# Nanobody swaps against a pyrroline-5-carboxylate reductase domain protein

The target is a Hyphomicrobiales protein containing a pyrroline-5-carboxylate reductase catalytic N-terminal domain. The nanobody's site consists mostly of two loop stretches, one rich in aspartate and proline, the other carrying aromatic rings and a lysine.

Target sequence: MNYAIIGFGAIGQALARAFARNNIQVSVAARRPLEAIAPLAKAIGPTVTASSPQDALKAQTVILAIPFSEIAGLASTTNWNRKTVIDATNAIDFPDFTPSDLGGKFSSSIVQETLSGAQVVKAFNTIPAAILAQSPEEDGGRRVAFLSGDNPDARKDVSALIDDLGFAPMDLGSLQDGAPQQCFHPLWAKNLILKG

Starting nanobody: DVQLVESGGGLVQAGGSLRLSCAASGFTFDDYVMYWGRQAPGKGREWVSGIASSGFVKAYAKSVKGRFTISRDNAKNTLYLQMNNLKPEDTALYYCARQKGYSGREYYWGQGTQVTVSS

Backbone model:
């Protein structure tokens, strides 16, 4: 498997639907037992395979679709060095719906520090699950999906995946240059359609 | 300068409805998450609801979920709160708010609009 999704809540299922729509193979894993998620994965489509977390983490590209607070628990689960990690998470405090206190750091910078050696690309975090689950084609164009990360090769690979999933990729550069993509920043939760 | 002006409050009987509005100016409205809060007499200010800049993501306090609906019209720079099935405990001064930055916990608040729910 080239791709894995870790987390099978609303965002994880929405991403799995995007893979299925485009006939791209993806492993999905969650905290729930394999038996609990396998019927859901099968219902989404034949290219979506439920697997153990251990097997899913063997993928070259891993999408994190779990709560931001749970990412630290993944640090010791595999060797993250040179693995491409798509950070689809948002550091949001509930029920107040406010940004988490990260001591002035971006959430993806913390993911990158925590998963030592991972090539982190922030992507898919700006699109609500209900919208992400739908076809990105709208009004004669494609829904924009932003990406940012500090490794240019990882950004290129993730941009290609975004394009293959039918979205219009928009590479913002480094995590620092991608600050507008962070939760509660101006590009977060925007619905932009690229025409042309 | 940031200005937030609430309206639509009033006296309503229990079970009734009101729609609050918040006119925003002095900033790019559709760049910001917006909130409603309230303050009952003799109590601290309490969070009621929040809405992402595009309007697609919404959150509610447990006490109002299912009864209140937050919305926004970015073309009119206006935030709304539709309040249905009002209860006497909803009596409060209602404020709209915007965070001062994108990641801080300091807010710009409006002056508020009074909602009074009679039994």
């Amino acid at each position: 498997m080239n791709y894995a999704i870790i987390g099978f809540g609303a965002i994880g299922q929405a991403l799995a639907r995007a893979f299925a729509r485009n006939n791209i193979q993806v492993s999905v894993a969650a905290r729930r037992p394999l038996e609990a998620i396998a019927p859901l994965a099968k219902a989404i489509g034949p290219t979506v395979t439920a697997s153990s977390p251990q097997d899913a983490l063997k993928a070259q590209t891993v999408i994190l679709a779990i709560p931001f607070s749970e990412i630290a628990g993944l640090a010791s689960t595999t060797n993250w060095n040179r693995k491409t990690v798509i950070d689809a998470t948002n550091a949001i405090d509930f029920p107040d719906f406010t940004p988490s206190d990260l001591g002035g750091k971006f959430s993806s910078s913390i993911v990158q520090e925590t998963l030592s050696g991972a090539q982190v690309v922030k992507a898919f975090n700006t699109i609500p699950a209900a919208i992400l689950a739908q076809s990105p084609e709208e009004d004669g164009g494609r829904r924009v999906a932003f990406l940012s990360g500090d490794n240019p090769d990882a950004r290129k690979d993730v941009s290609a995946l975004i394009d293959d999933l039918g979205f219009a990729p928009m590479d913002l550069g480094s995590l620092q240059d991608g600050a507008p993509q962070q939760c509660f920043h101006p590009l977060w939760a925007k619905n932009l359609i690229l025409k042309g | 300068d940031v200005q937030l002006v609430e309206s639509g409050g009033g006296l309503v009987q229990a079970g009734g409805s009101l729609r609050l509005s918040c006119a925003a100016s002095g900033f790019t409205f559709d760049d910001y998450v917006m909130y409603w809060g309230r303050q009952a007499p003799g109590k601290g200010r309490e969070w009621v609801s929040g809405i992402a800049s595009s309007g697609f993501v919404k959150a509610y306090a447990k006490s109002v979920k299912g009864r209140f609906t937050i919305s926004r019209d970015n073309a009119k720079n206006t935030l709304y709160l539709q309040m249905n099935n009002l209860k006497p405990e909803d009596t409060a001064l209602y404020y709209c708010a915007r965070q001062k930055g994108y990641s801080g916990r300091e807010y710009y608040w409006g002056q508020g609009t009074q909602v009074t729910v009679s039994s």

Structures and outcomes here are all computed predictions, with nothing measured at the bench. Numbering runs sequentially along each chain, without an antibody scheme. Each variant is built on, and compared with, the best design so far, called the working design.

## CDR1, CDR3 and the acidic loop

The first variant swaps D to R at position 31, Y to F at 35 and Y to T at 107. Binder D31 rests on target P186 and salt-bridges K190, Y35 lies against F97 and hydrogen-bonds to its backbone, and Y107 grazes T98. It underperforms in silico, with no reliable pose. Placing a positive charge near K190 or removing the hydroxyl at 35 could be responsible.

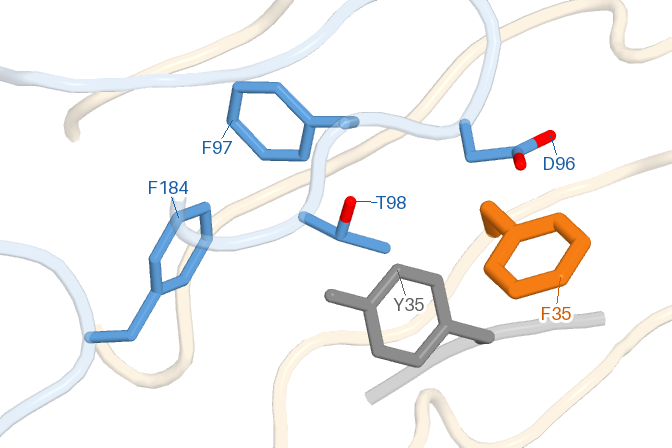
Y to F at position 35, with the old side chain gray, the new one orange, and target D96, F97, T98 and F184 blue. These views use one predicted model apiece and draw its polar contacts as dashes; only those that persist from model to model count as bonds in the text.

Next come Y to R at position 35, R to K at 105 and Y to M at 107. The tyrosines meet target F97 and T98, while binder R105 salt-bridges D93. This combination is predicted to improve binding and becomes the working design. R35 keeps the bond to F97, and M107 only brushes T98. K105 keeps the salt bridge and adds hydrogen bonds to T98 and the P99 backbone, which may outweigh binder W47 losing its bond to the D96 backbone.

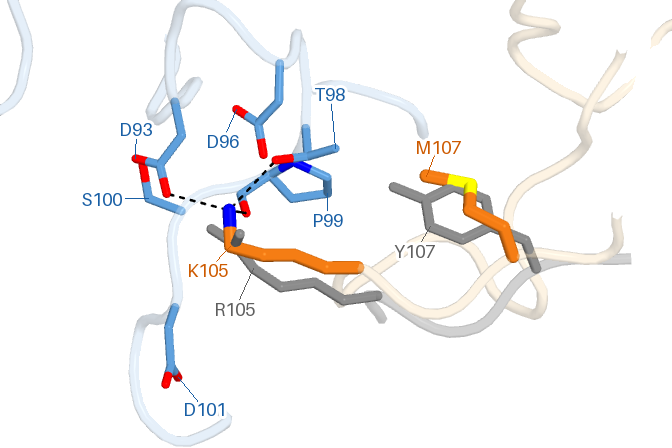
R to K at position 105 and Y to M at 107, near target D93, T98 and P99.

A lone swap, G to S at position 104, changes a residue that skims target P99. It outperforms the working design in silico and is kept. Serine touches no more than glycine does, but neighbouring binder S103 gains a hydrogen bond to target H185, so it may help by steadying CDR3.

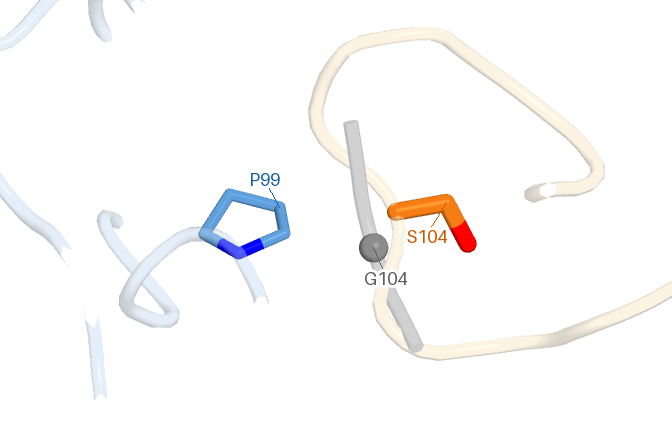
G to S at position 104, beside target P99.

## CDR3, CDR2 and the aromatic loop

Binder Y102 lies against target H185 and P186, and S103 bonds to H185. Swapping Y to I at position 102 and S to G at 103 is predicted to impair binding severely. No dependable pose emerges, though losing the ring while loosening the backbone is a plausible cause.

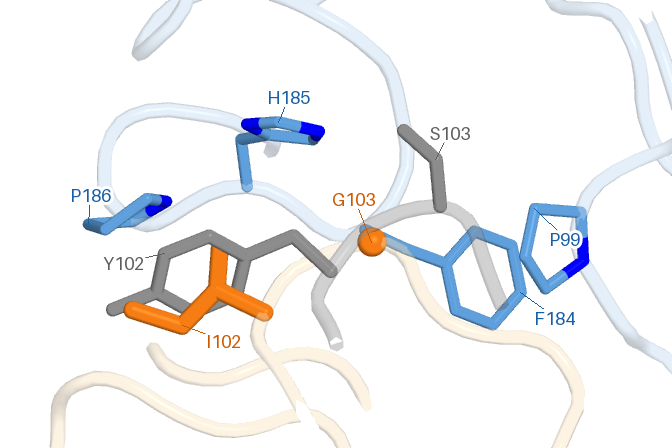
Y to I at position 102 and S to G at 103, near target F184, H185 and P186.

S to Q at position 103 lengthens the side chain that bonds to H185. Predicted binding is about unchanged, so serine stays. Glutamine bonds to H185 and the backbone of the target's own K105, and leans on target F106 and H185. These extra contacts bring no evident benefit.

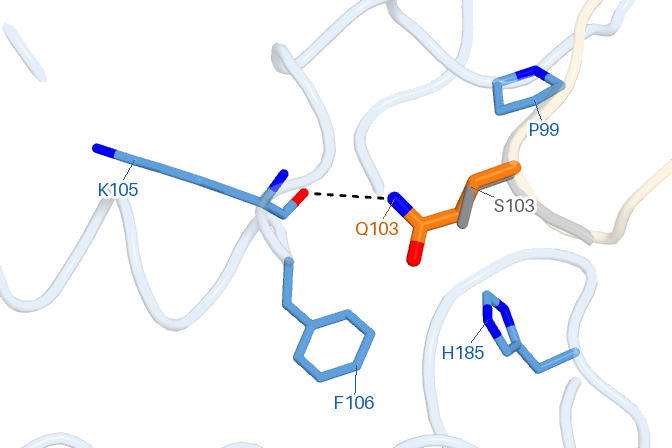
S to Q at position 103, with target K105, F106 and H185.

In CDR2, a variant combines G to D at position 50, S to T at 53 and F to M at 56. G50 grazes target F97, S53 skims P186, W188 and K190, and F56 rests on N191. It underperforms badly in silico and cannot be placed with confidence. A carboxylate crowded against F97 is one suspect, but the swaps cannot be separated.

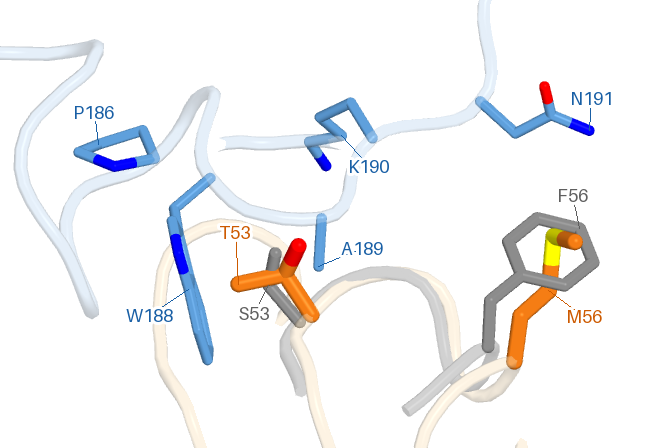
F to M at position 56 and S to T at 53, laid onto the earlier design's pose near target W188, K190 and N191.

S to W at position 53 and Y to S at 102 enlarge the residue skimming W188 and shrink the one covering H185 and P186. The pair is predicted to impair binding sharply. W53 spreads over target F184, H185, P186, A189 and K190 and bonds to the W188 backbone, while S102 touches H185 and bonds to the F184 backbone. Binder W47 and F56 also gain packing, but D30, D31 and S54 lose contacts with K190, P186 and A189 respectively. The rearranged interface apparently cannot repay what it gives up.

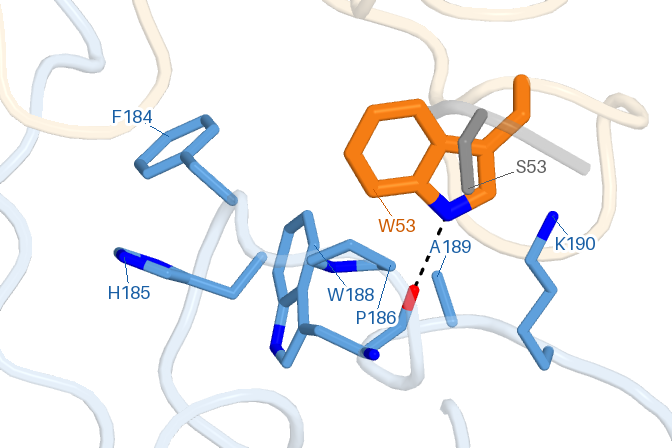
S to W at position 53, among target F184, H185, P186, W188 and K190.

The next variant swaps S to G at position 54 and V to Y at 57. S54 bonds to the target's A189 backbone and touches K190, while V57 sits against P128 and A189. It outperforms the working design in silico, and both swaps carry forward. G54 merely brushes A189, and Y57 reaches F97, P128 and W188. Either aromatic packing or a freer CDR2 turn could explain the gain.

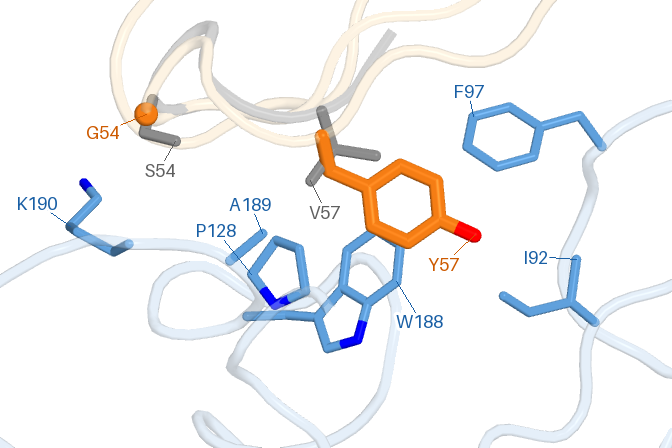
V to Y at position 57 and S to G at 54, near target F97, P128, W188 and A189.

## Charges and rings across both loops

Binder K105 holds target D93, T98 and the P99 backbone. With K to R at position 105, performance in silico is about level, and lysine stays. Arginine keeps D93 and P99 and trades the T98 bond for contact with D101, suggesting either cation suits this acidic stretch.

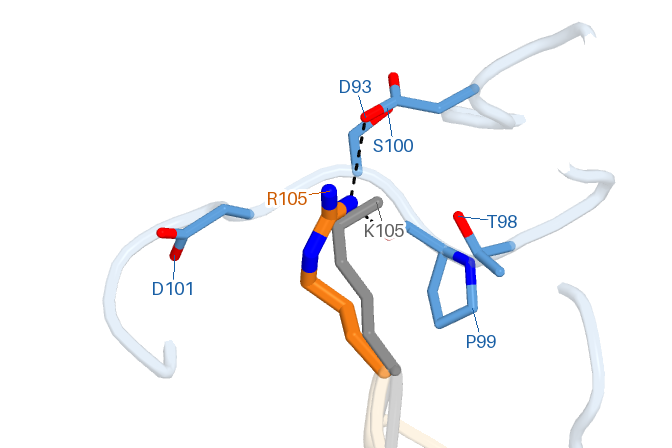
K to R at position 105, with target D93, T98, P99 and D101.

Three aromatics arrive together: D to W at position 30, R to W at 35 and G to F at 54. D30 makes a backbone hydrogen bond with target K190, R35 bonds to the F97 backbone, and G54 grazes A189. The variant underperforms in silico. W30 hardly reaches K190, W35 keeps the bond and presses on F97 and F184, and F54 meets K190. Losing D30's bond, R35's charge or glycine's flexibility may cost more than the packing returns.

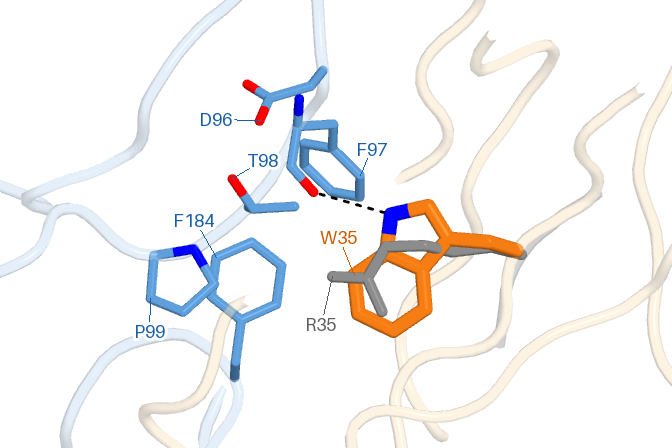
R to W at position 35, near target D96, F97 and F184.

I to L at position 51 and Y to F at 102 alter a faint contact with target F97 and the ring on H185 and P186. They are predicted to impair binding greatly, leaving no trustworthy pose. The contacts don't explain so large an effect from such conservative swaps.

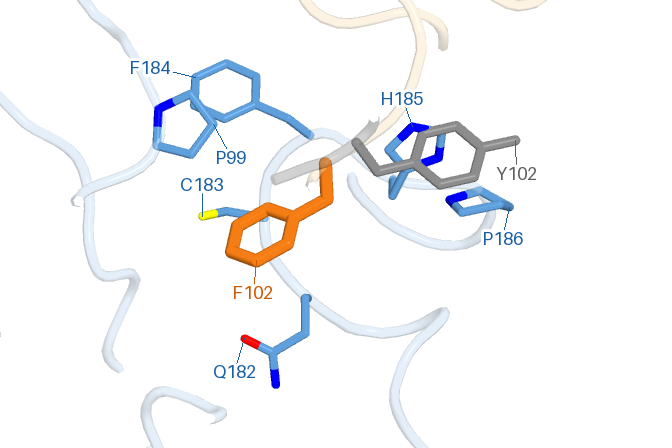
Y to F at position 102, beside target F184, H185 and P186.

Another variant takes Y to I at position 102, S to P at 103 and K to D at 105. Y102 covers H185 and P186, S103 now only skims P99 and H185, and K105 pairs with D93. In silico it underperforms by a wide margin, without a credible pose. Aspartate probably repels D93, and the missing ring or proline's rigidity could add to the damage.

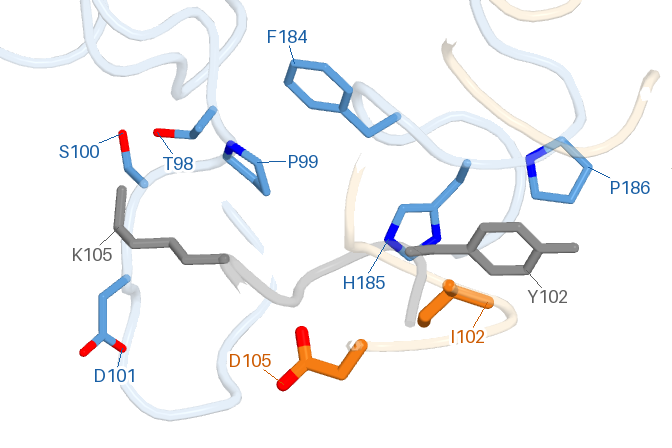
Y to I at position 102 and K to D at 105, near target T98, P99, H185 and P186.

Binder S104 grazes target P99, next to K105 with its bonds to D93, T98 and P99. Swapping S to D at position 104 and K to M at 105 is predicted to impair binding heavily. Both new residues only brush P99, although binder Q99 now settles against that proline. The likely trouble is losing lysine's polar contacts while adding negative charge beside an acidic loop.

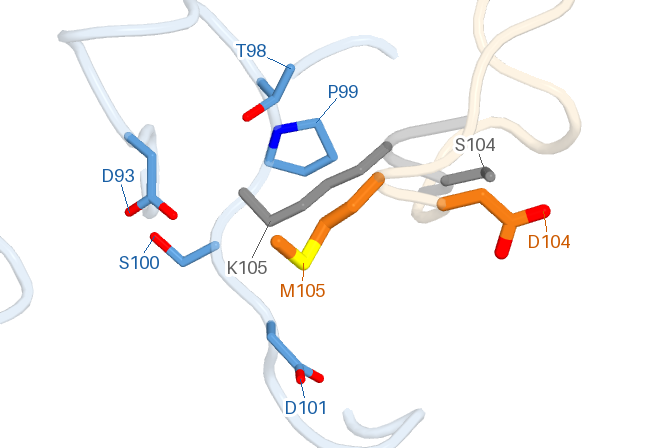
K to M at position 105 and S to D at 104, near target D93, T98 and P99.

F to L at position 56 and Y to R at 102 replace two rings, one on target I131 and N191, the other on H185 and P186. This variant strongly underperforms in silico. L56 keeps only N191, while R102 still touches both partners. Lost contact with I131 may matter, and a flexible cation may be a poor substitute for a flat ring.

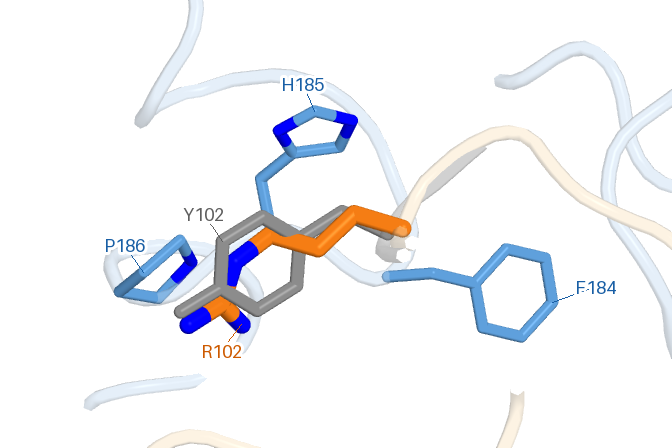
Y to R at position 102, against target F184, H185 and P186.

## Around target F97

R to Y at position 35 comes with K to R at 105, changing the residues bonded to the F97 backbone and to D93, T98 and P99. Together they are predicted to impair binding. Yet Y35 keeps its bond and adds packing on F97, R105 keeps lysine's contacts and adds a salt bridge to D96, and binder Q99 gains packing on target P99. The contacts don't account for the drop, but since the swap at 105 is neutral alone, suspicion falls on losing R35.

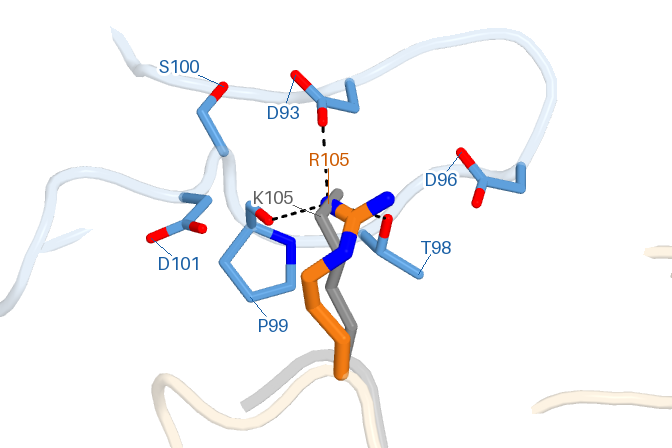
K to R at position 105, with target D93, D96, T98 and P99.

Y to V at position 57 removes the ring touching target F97, P128 and W188. It performs about equally in silico, and tyrosine remains. Valine reaches F97, P128 and A189, which seems sufficient. That points to G54 as the likelier source of the earlier paired gain.

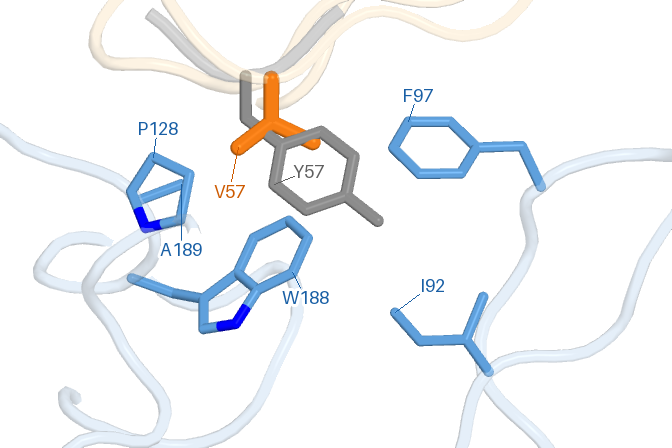
Y to V at position 57, among target F97, P128, W188 and A189.

Y to I at position 57 replaces the same ring, alongside Q to P at 99, where glutamine lightly touches target P99 and F184. The pair underperforms in silico. I57 meets P128, W188 and A189 but misses F97, and the new proline has no steady contact, though binder R35 gains a bond to the D96 backbone. Because valine is tolerated at 57, proline distorting the base of CDR3 is a reasonable guess.

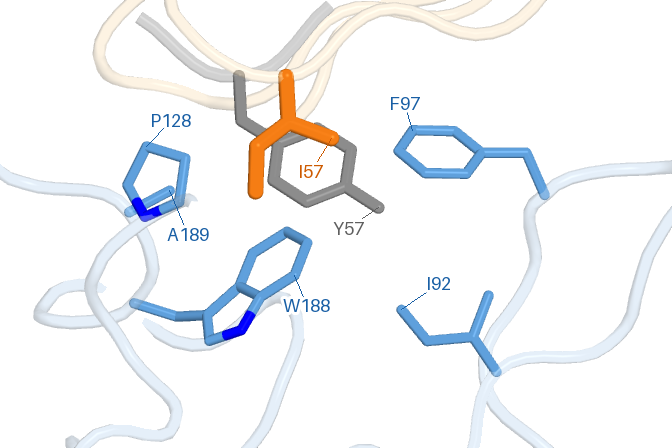
Y to I at position 57, among target F97, P128, W188 and A189.

A further variant swaps R to M at position 35, Y to Q at 102 and S to I at 104. The old residues bond to target F97, cover H185 and P186, and graze P99 respectively. It is predicted to impair binding drastically and yields no convincing pose. Removing a hydrogen-bond donor from one target loop and a ring from the other may undo both footholds.

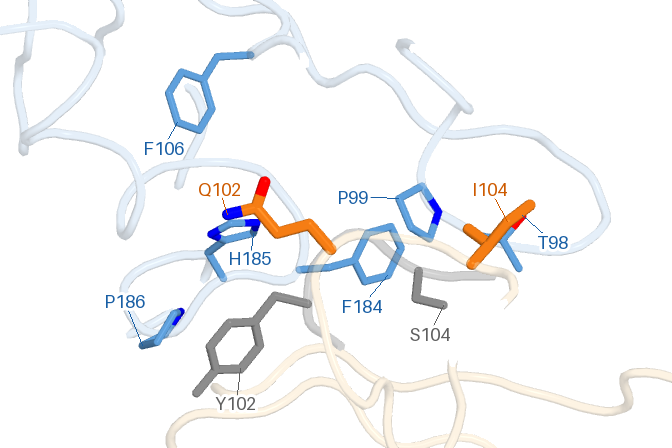
Y to Q at position 102 and S to I at 104, near target P99, F184, H185 and P186.

## What the target wants

The best design overall carries R35, G54, Y57, S104, K105 and M107. It far outperforms the start in silico, with a moderately confident predicted interface.

Final nanobody: DVQLVESGGGLVQAGGSLRLSCAASGFTFDDYVMRWGRQAPGKGREWVSGIASGGFYKAYAKSVKGRFTISRDNAKNTLYLQMNNLKPEDTALYYCARQKGYSSKEMYWGQGTQVTVSS

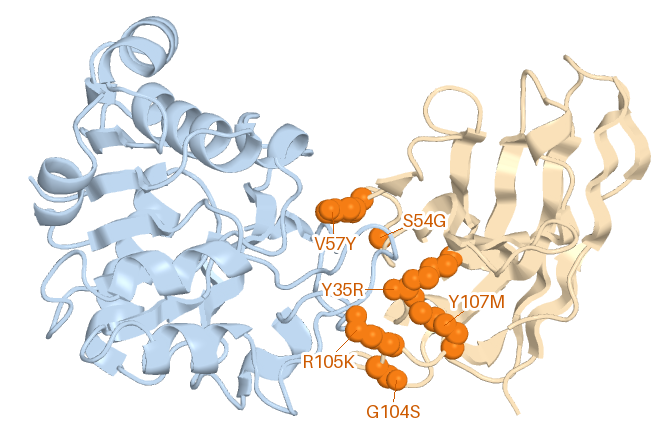
The whole final complex, with the target pale blue, the binder pale orange and side chains that differ from the start as orange spheres.

At the acidic loop, the predictions favor positive hydrogen-bond donors: arginine at binder position 35 for the F97 backbone, and lysine or arginine at 105 for D93. Framework W47 covers target P95, D96 and F97, with binder A59 also against F97.

Across the rest of the site they favor hydrophobic packing, with binder Y102 on H185 and P186, F56 on I131 and N191, V33 and A52 on W188, and tyrosine or valine at 57 against F97 and P128. Every variant replacing Y102 fares far worse, although none changes it alone. Small residues that hardly touch the target also count, with serine preferred over glycine at 104 and glycine probably helping at 54.

The predictions argue against acidic residues at 104 and 105, proline at 99 or 103, and bulky rings at 53 and 54, though each warning rests on combined swaps. Extra contacts alone are a poor guide, since several variants gain them with no improvement in predicted binding.